# Substitutions in an antibody against a GFA family protein

A loop glutamate, held between antibody arginines, is the most distinctive residue of this site on a GFA family protein from Pseudomonadota.

Target: MERTASCLCGDLRITVDGDPAQVNMCSCTECQRRSGSAFQLGTFFQESQIKAIEGESRIYTRTGGSGNAIDLHFCPTCGVSVYFRPAARPSIVGIHGGCFADPDFPAPNTAGWNKHKHDWVVIPDGTEGFDENPQ

Starting antibody Fv: VH: EVQLVQSGAEVKKPGESLKISCKGSGYDFTKRYLGWVRQMPGKGLEWMGIIWPRDSYTRYSPSFQGQVTISADKSISTAYLQWSSLKASDTAMYYCARRSKDSLTRALAIWGQGTMVTVSS VL: DIQMTQSPSTLSASVGDRVTITCRASQSIYSYLAWYQQRPGKAPKLLIYKASTLESGVPSRFSGSGSGTEFTLTISSLQPDDFATYYCQHGSSNSYWITFGQGTKVEIK

In silico complex, binder last:
Amino acid sequence: MERTASCLCGDLRITVDGDPAQVNMCSCTECQRRSGSAFQLGTFFQESQIKAIEGESRIYTRTGGSGNAIDLHFCPTCGVSVYFRPAARPSIVGIHGGCFADPDFPAPNTAGWNKHKHDWVVIPDGTEGFDENPQ
Amino acid sequence: EVQLVQSGAEVKKPGESLKISCKGSGYDFTKRYLGWVRQMPGKGLEWMGIIWPRDSYTRYSPSFQGQVTISADKSISTAYLQWSSLKASDTAMYYCARRSKDSLTRALAIWGQGTMVTVSS
Amino acid sequence: DIQMTQSPSTLSASVGDRVTITCRASQSIYSYLAWYQQRPGKAPKLLIYKASTLESGVPSRFSGSGSGTEFTLTISSLQPDDFATYYCQHGSSNSYWITFGQGTKVEIK
């Protein structure tokens, strides 16, 4: 089953085949800031699942407290971040789940950084919660 | 048809300035990175840097940072490579290039014909 | 930085020969490798991308294989127009940078 995530204007698109290995609700303050949301919905795929990337991205690189870099790929036309690449895990691509715009997309199986979660955000049944990063 | 057409060969002396051009056609010039590649005589291909023509966002490979200027005039679909003061070691063929529609691999499907720059006394 | 090393630097061959050129990356680049042909006095021409995908209009005698750190370009039956220099190239969606191998010159024997 192919799935396509897109920026707002449609210029930047990434197509993957199959299901994500992980869908994570991250409530860390950085994920809140970079998503502009109460949490970031991160969907994680193997590099081999990527079928295509169309359009051009601009890269914003951040280095976390652990020293591990993450490259955020955003559309230079509309500014929406579509996918990201953690330097420490080069076989993995992260795709912002909202960019699929698919209400049938698989639900989160993990919820990370729950210690920074807004009280009104409800973790779905079957989702494994963590105070910090999921294991 | 997507094309990149470069300005003609240049013969210059050390210390002179130079600006060479690359005109794109057949695609939206403002929605693709355009890159420059140097090939010194008898040598291989060297990536120099890129520009996003819509807003002139530029990135240079480390060995070319501060050595050349990449610019663009989106109103005429043209990118430029320029030197403020040429050196004999700048003698090379210069290509502009653009990636294929598939951005996953950064393969360069579209190339200009090249501009030979000769810098000699 | 990822280093790309081609071998051999030069090879001599005759029309009709099967030619194999290798490219080694200093660390895994998955399948994010392209091959180019450059005839004397001409701009490089893309032959293969994603390690094994043939660019449109490129003859089927050209093929690519490999993944990870070892890649090959094969010309199944060398033709007169194939005497040229061949370059491998790495670039991925992870960065703006492109890295070329040093080239392999295919000469007439």

Nothing here is assayed; all structures and effects on binding are a model's predictions. Numbering is sequential along each chain. Binder residues carry HC (heavy chain) or LC (light chain), and unprefixed residues, such as that glutamate, Glu56, are the target's. Each mutant is built from and compared with the parent sequence, the best design so far, which changes only where stated.

## Mutant 1

Problem: HC Tyr33 touches Glu56 and hydrogen-bonds to Ser57's backbone; LC Tyr96 touches Ile59 and bonds to its backbone. What would you anticipate from HC Y33E/LC Y96L?

Solution: A large predicted decline, with no reliable pose. Lost backbone bonds or repulsion from Glu56 could be responsible.

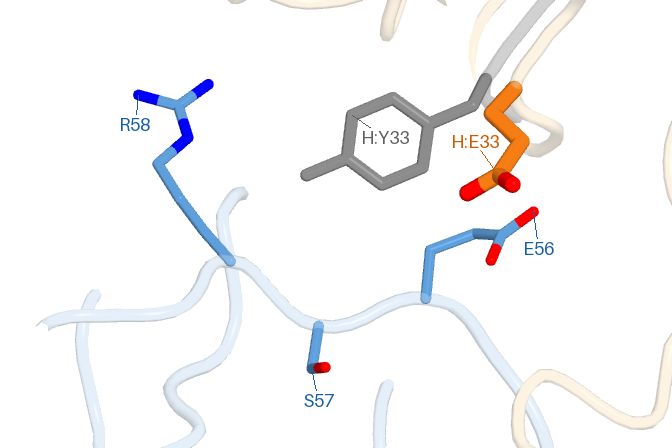
HC Y33E overlaid on the parent's pose, with the old side chain gray, the new orange, and target Glu56, Ser57 and Arg58 blue. Only one of the repeated predictions is pictured each time, with dashes for its possible hydrogen bonds; a bond that most other predictions lack is treated as absent in the text.

## Mutant 2

Problem: LC Tyr30 rests against Glu47. Is LC Y30L expected to keep, gain or lose binding?

Solution: It is predicted to gain, and becomes the parent sequence. Leucine still touches Glu47. HC Ser103 trades Ile53 packing for a Glu56 hydrogen bond, while LC Ser93 and LC Asn94 lose theirs to Arg85. These mixed changes leave the gain unexplained.

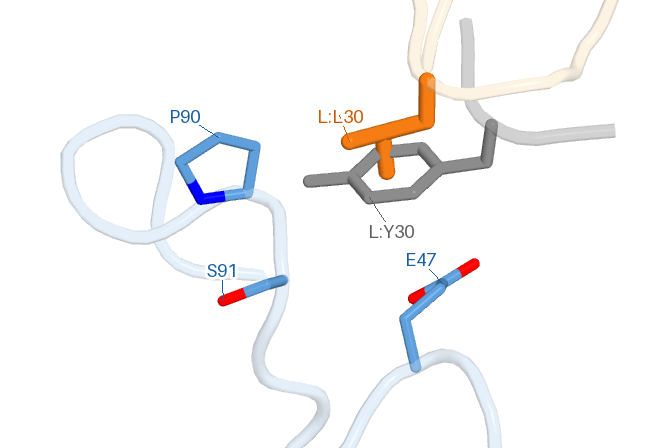
LC Y30L with Glu47, Pro90 and Ser91.

## Mutant 3

Problem: HC Tyr33 hydrogen-bonds to Glu56 and Ser57, HC Arg99 salt-bridges Glu56, and LC Leu30 touches Glu47. Would HC Y33W/HC R99H/LC L30E bind better or worse?

Solution: Far worse, by prediction, and its placement is uncertain. Mostly neutral histidine probably forfeits the salt bridge, and the new glutamate may repel Glu47.

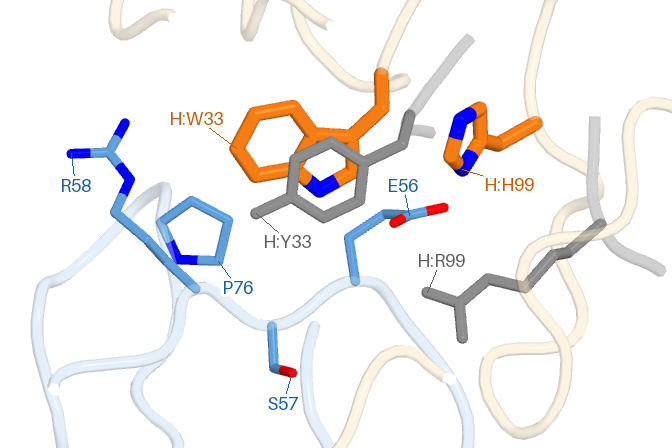
HC Y33W/R99H with Glu56, Ser57 and Arg58.

## Mutant 4

Problem: HC Arg99 pairs with Glu56, and HC Asp102 hydrogen-bonds to Ile53's backbone. What would you anticipate from HC R99K/D102I?

Solution: A predicted decline. Lysine keeps the salt bridge, and isoleucine touches Ala52 and Glu54, but its side chain cannot hydrogen-bond. HC Ser103 also loses its bonds to Ile53, Gly55 and Glu56, suggesting that packing poorly replaces this polar network.

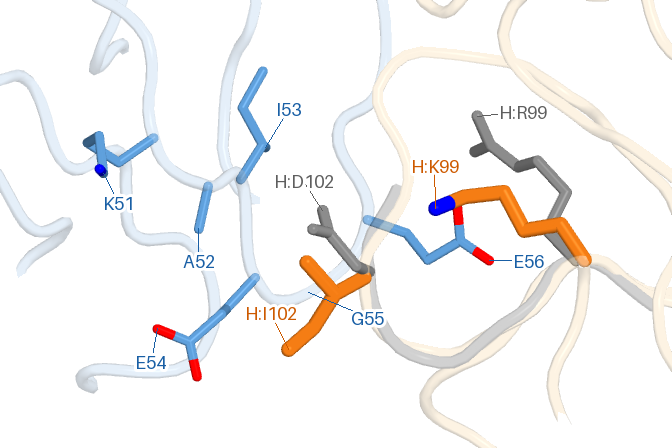
HC R99K/D102I with the stretch from Lys51 to Glu56.

## Mutant 5

Problem: HC Tyr57 lies against Arg58, and HC Lys101 grazes Ile53 and Gly55. Should HC Y57I/K101E keep, gain or lose binding?

Solution: A heavy loss is expected, and no dependable pose emerges. Removing the ring beside Arg58 may hurt, as may adding negative charge near an acidic stretch.

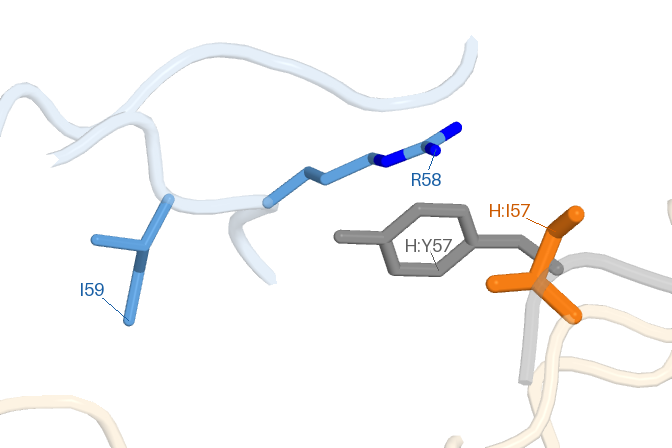
HC Y57I with Arg58 and Ile59.

## Mutant 6

Problem: HC Asp102 bonds to Ile53's backbone, and LC Asn94 touches Ile59. Would HC D102N/LC N94S bind better or worse?

Solution: Better, by prediction, and both substitutions carry forward. Asparagine keeps the bond and touches Ala52, while serine makes only glancing contact. HC Ser103 adds a bond to Ile53's backbone, and HC Leu104 reaches Ala52. An amide, able to donate as well as accept hydrogen bonds, plausibly suits this strand.

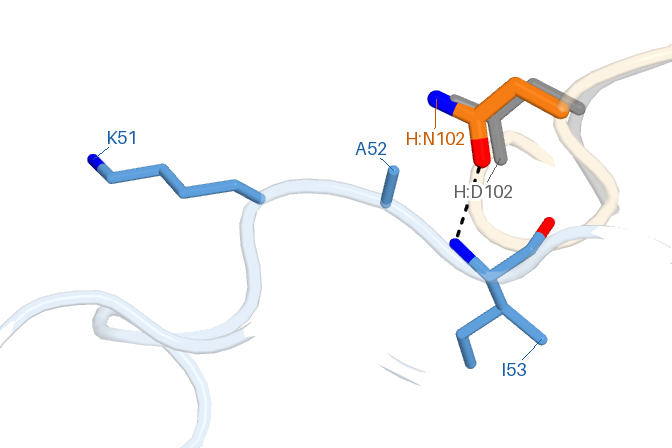
HC D102N with Lys51, Ala52 and Ile53.

## Mutant 7

Problem: HC Tyr57 contacts Arg58, and HC Asn102 holds Ala52 and Ile53. If you tried HC Y57W/N102W, what would you anticipate?

Solution: A steep predicted decline. No trustworthy pose results, but either tryptophan may be too bulky.

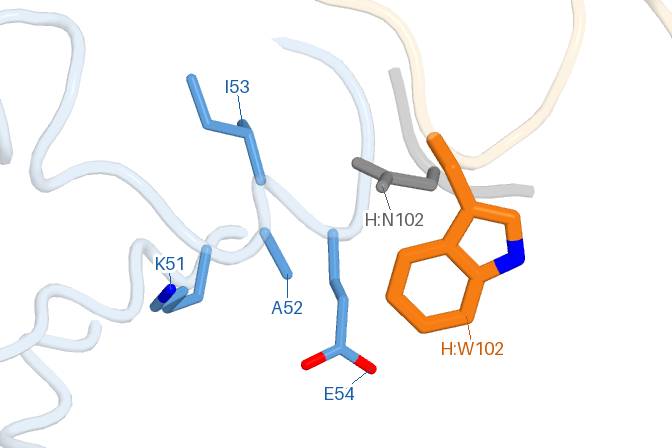
HC N102W with the stretch from Lys51 to Glu54.

## Mutant 8

Problem: HC Asp55 salt-bridges Arg58, and HC Arg99 salt-bridges Glu56. Is HC D55T/R99K expected to keep, gain or lose binding?

Solution: It is predicted to lose heavily, with no settled placement. Lysine can pair with Glu56, as in Mutant 4, so suspicion falls on uncharged threonine, though neither substitution is isolated.

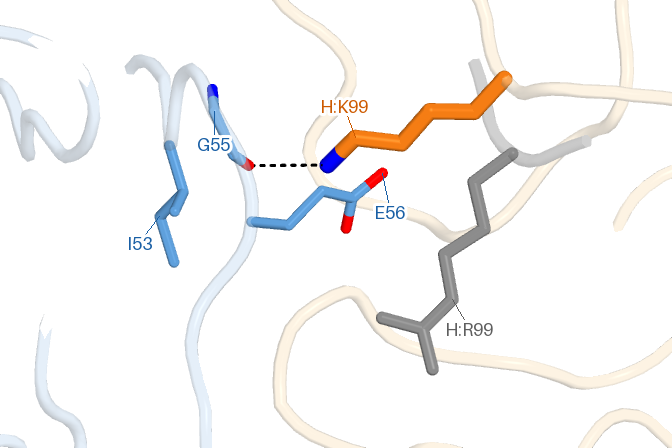
HC R99K with Ile53, Gly55 and Glu56.

## Mutant 9

Problem: HC Asn102 holds Ala52 and Ile53; HC Arg106 salt-bridges Glu47 but lies near like-charged Arg85. Would HC N102D/R106L bind better or worse?

Solution: Worse, as modelled. Aspartate only brushes Ile53 and leucine makes no lasting contact. These losses probably outweigh a regained bond from LC Ser93 to Arg85.

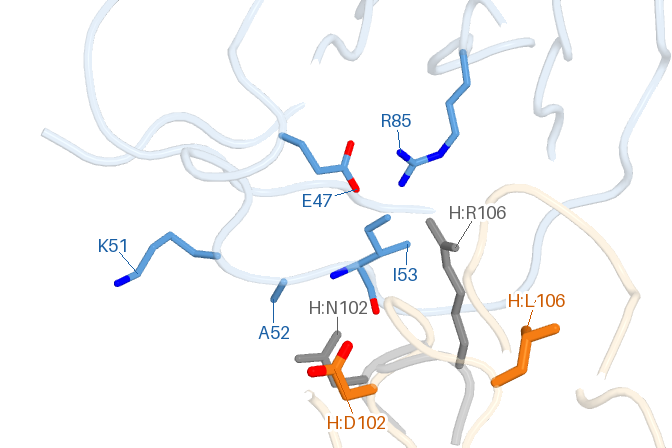
HC N102D/R106L with Glu47, Ala52, Ile53 and Arg85.

## Mutant 10

Problem: HC Asn102 touches Ala52 and bonds to Ile53's backbone. What would you anticipate from HC N102E alone?

Solution: A large predicted decline. Glutamate scarcely reaches Ile53, HC Ser103 loses its Ile53 bonds, and HC Arg32 loses its Glu56 salt bridge, although LC Lys50 gains a bond to Ile50's backbone. The longer, charged side chain seems to unseat CDR-H3.

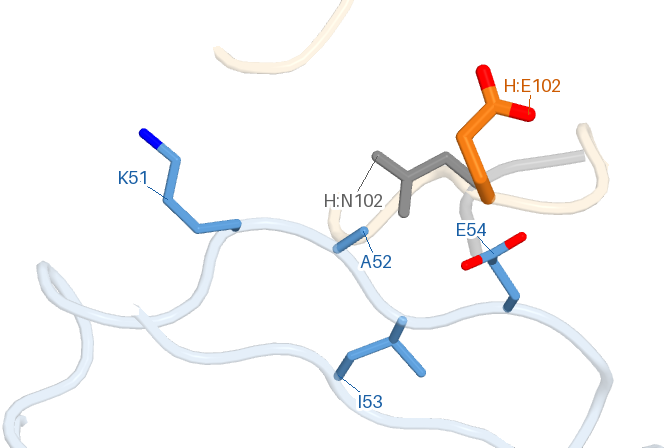
HC N102E with Ala52, Ile53 and Glu54.

## Mutant 11

Problem: HC Leu34 has no stable target contact, HC Ser103 bonds to the Ile53 and Gly55 backbones, and LC Ser93 skims Ile59, Asp71, His73 and Arg85. Should HC L34I/HC S103T/LC S93D keep, gain or lose binding?

Solution: A gain is expected, and this becomes the parent sequence. Isoleucine stays off the interface, and threonine preserves the backbone bonds. Aspartate touches His73, hydrogen-bonds to Tyr83 and salt-bridges Arg85. That charge pairing may help, but the substitutions' contributions cannot be separated.

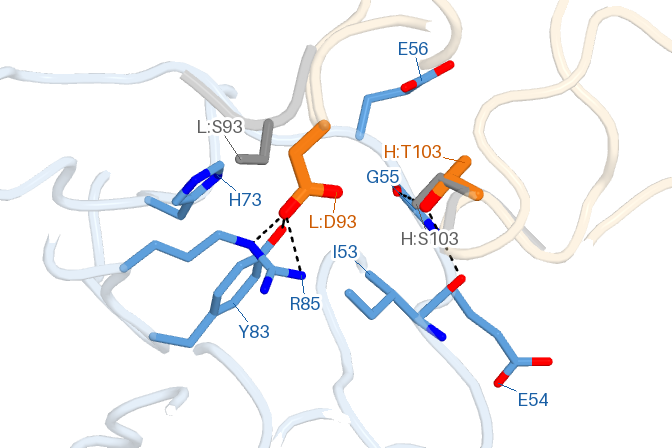
HC S103T/LC S93D with Ile53, Gly55, His73, Tyr83 and Arg85.

## Mutant 12

Problem: HC Tyr33 bonds to Glu56 and Ser57, while HC Asp55 and HC Tyr57 hold Arg58. Would HC Y33H/D55E/Y57F bind better or worse?

Solution: Far worse, by prediction, with no credible pose. Each substitution is fairly conservative, so this patch may demand precise geometry.

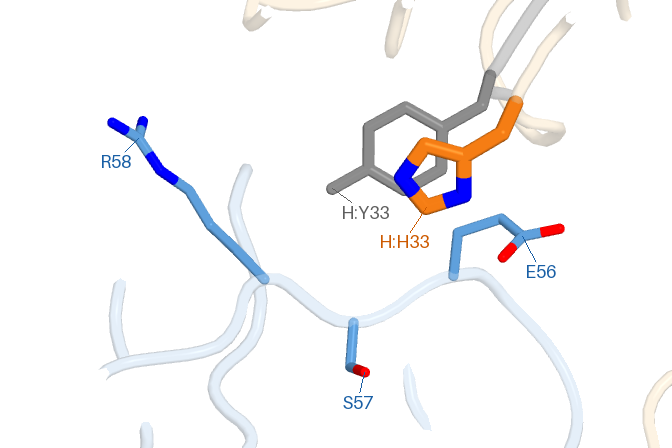
HC Y33H with Glu56, Ser57 and Arg58.

## Mutant 13

Problem: HC Asn102 holds Ala52 and Ile53, and HC Thr103 bonds to the Ile53 and Gly55 backbones. What would you anticipate from HC N102I/T103K?

Solution: A sharp predicted decline. Isoleucine merely grazes Ile53, and lysine finds no consistent partner. Close backbone pairing probably needs compact polar residues.

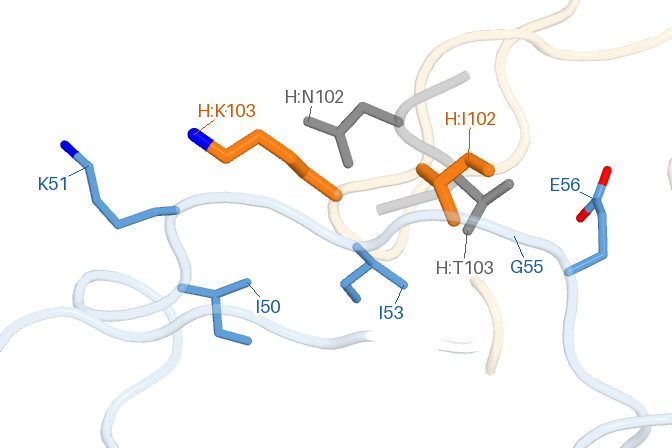
HC N102I/T103K with Ile53, Gly55 and Glu56, the parent overlaid on the mutant's pose.

## Mutant 14

Problem: HC Tyr33 bonds to Glu56 and Ser57, and HC Tyr57 rests on Arg58. Is HC Y33R/Y57I expected to keep, gain or lose binding?

Solution: It is predicted to lose heavily. Arginine salt-bridges Glu56 and keeps the Ser57 bond, but isoleucine hardly meets Arg58, and LC Tyr96 releases Ile59. An added charge pair apparently cannot replace these aromatic contacts.

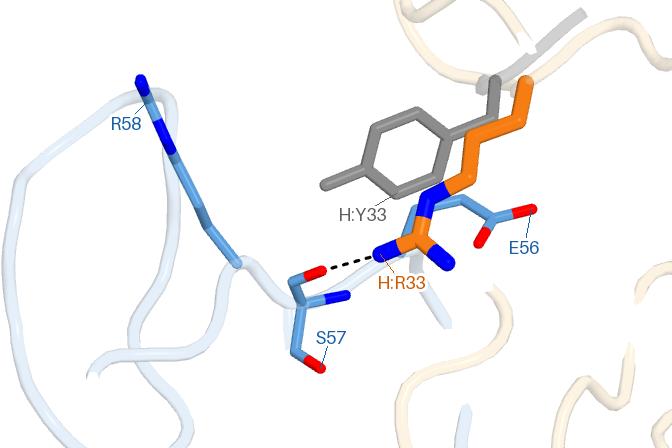
HC Y33R with Glu56, Ser57 and Arg58.

## Mutant 15

Problem: HC Arg106 now merely sits near Arg85, and LC Trp97 has no persistent target contact. Would HC R106N/LC W97I bind better or worse?

Solution: Neither; predicted binding is about the same, and the parent sequence stays. Neither new residue engages the target, and some packing on Ala52 and Ile59 disappears. Both positions seem peripheral here.

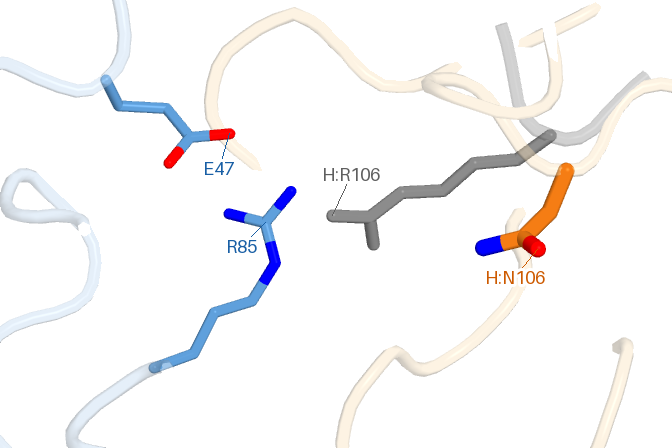
HC R106N with Glu47 and Arg85.

## Mutant 16

Problem: HC Asn102 touches Ala52 and bonds to Ile53's backbone. If you tried HC N102W alone, what would you anticipate?

Solution: A large predicted decline. Tryptophan makes no stable contact, and HC Thr103 loses its backbone pairing with Ile53 and its Gly55 bond, though LC Asp93 gains a bond to His73. Bulk likely pries the loop from the strand.

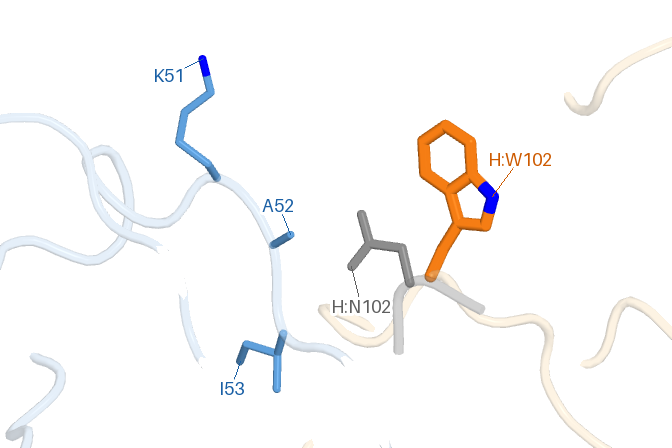
HC N102W with Lys51, Ala52 and Ile53.

## Mutant 17

Problem: HC Trp52 lies against Glu56 and Pro76; LC Asp93 engages His73, Tyr83 and Arg85. Should HC W52F/LC D93Q keep, gain or lose binding?

Solution: A gain is predicted, and both substitutions are kept. Phenylalanine retains the packing. Glutamine touches and hydrogen-bonds to Arg85, and its backbone bonds to His73. HC Lys101 now salt-bridges Glu54, and LC Ser94 bonds to Asp71. This wider polar network may outweigh the lost Arg85 salt bridge, though neither substitution is tested alone.

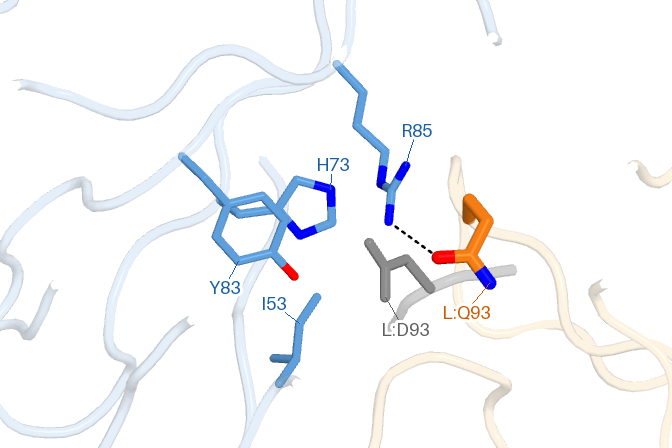
LC D93Q with His73, Tyr83 and Arg85.

## What this target wants

Mutant 17 is the best design overall, predicted to bind far better than the start. It carries HC L34I/W52F/D102N/S103T and LC Y30L/S93Q/N94S.

Final sequence: VH: EVQLVQSGAEVKKPGESLKISCKGSGYDFTKRYIGWVRQMPGKGLEWMGIIFPRDSYTRYSPSFQGQVTISADKSISTAYLQWSSLKASDTAMYYCARRSKNTLTRALAIWGQGTMVTVSS VL: DIQMTQSPSTLSASVGDRVTITCRASQSILSYLAWYQQRPGKAPKLLIYKASTLESGVPSRFSGSGSGTEFTLTISSLQPDDFATYYCQHGSQSSYWITFGQGTKVEIK

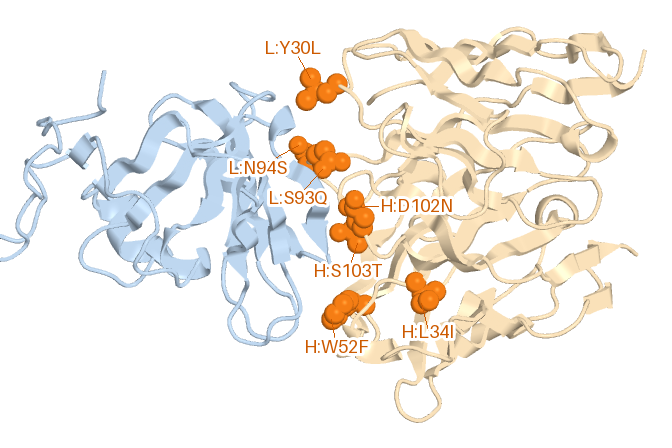
The final complex, target pale blue and binder pale orange, with side chains that differ from the start as orange spheres.

The predictions favor compact polar residues against the backbone of Ile53 and Gly55: HC Asn102, the best-supported preference, and threonine or serine at HC 103. They favor retaining positive HC Arg32 and HC Arg99 around Glu56, alongside HC Tyr33 and an aromatic ring at HC 52. HC Asp55 and HC Tyr57 appear to suit Arg58, and LC Tyr96 suits Ile59, though this evidence comes from contacts and combined substitutions. At LC 93, the favored designs carry a polar side chain that reaches Arg85, charged or not.

The predictions disfavor bulky or acidic residues at HC 102, and combinations that replace HC Tyr33, HC Asp55, HC Tyr57 or HC Arg99, even conservatively.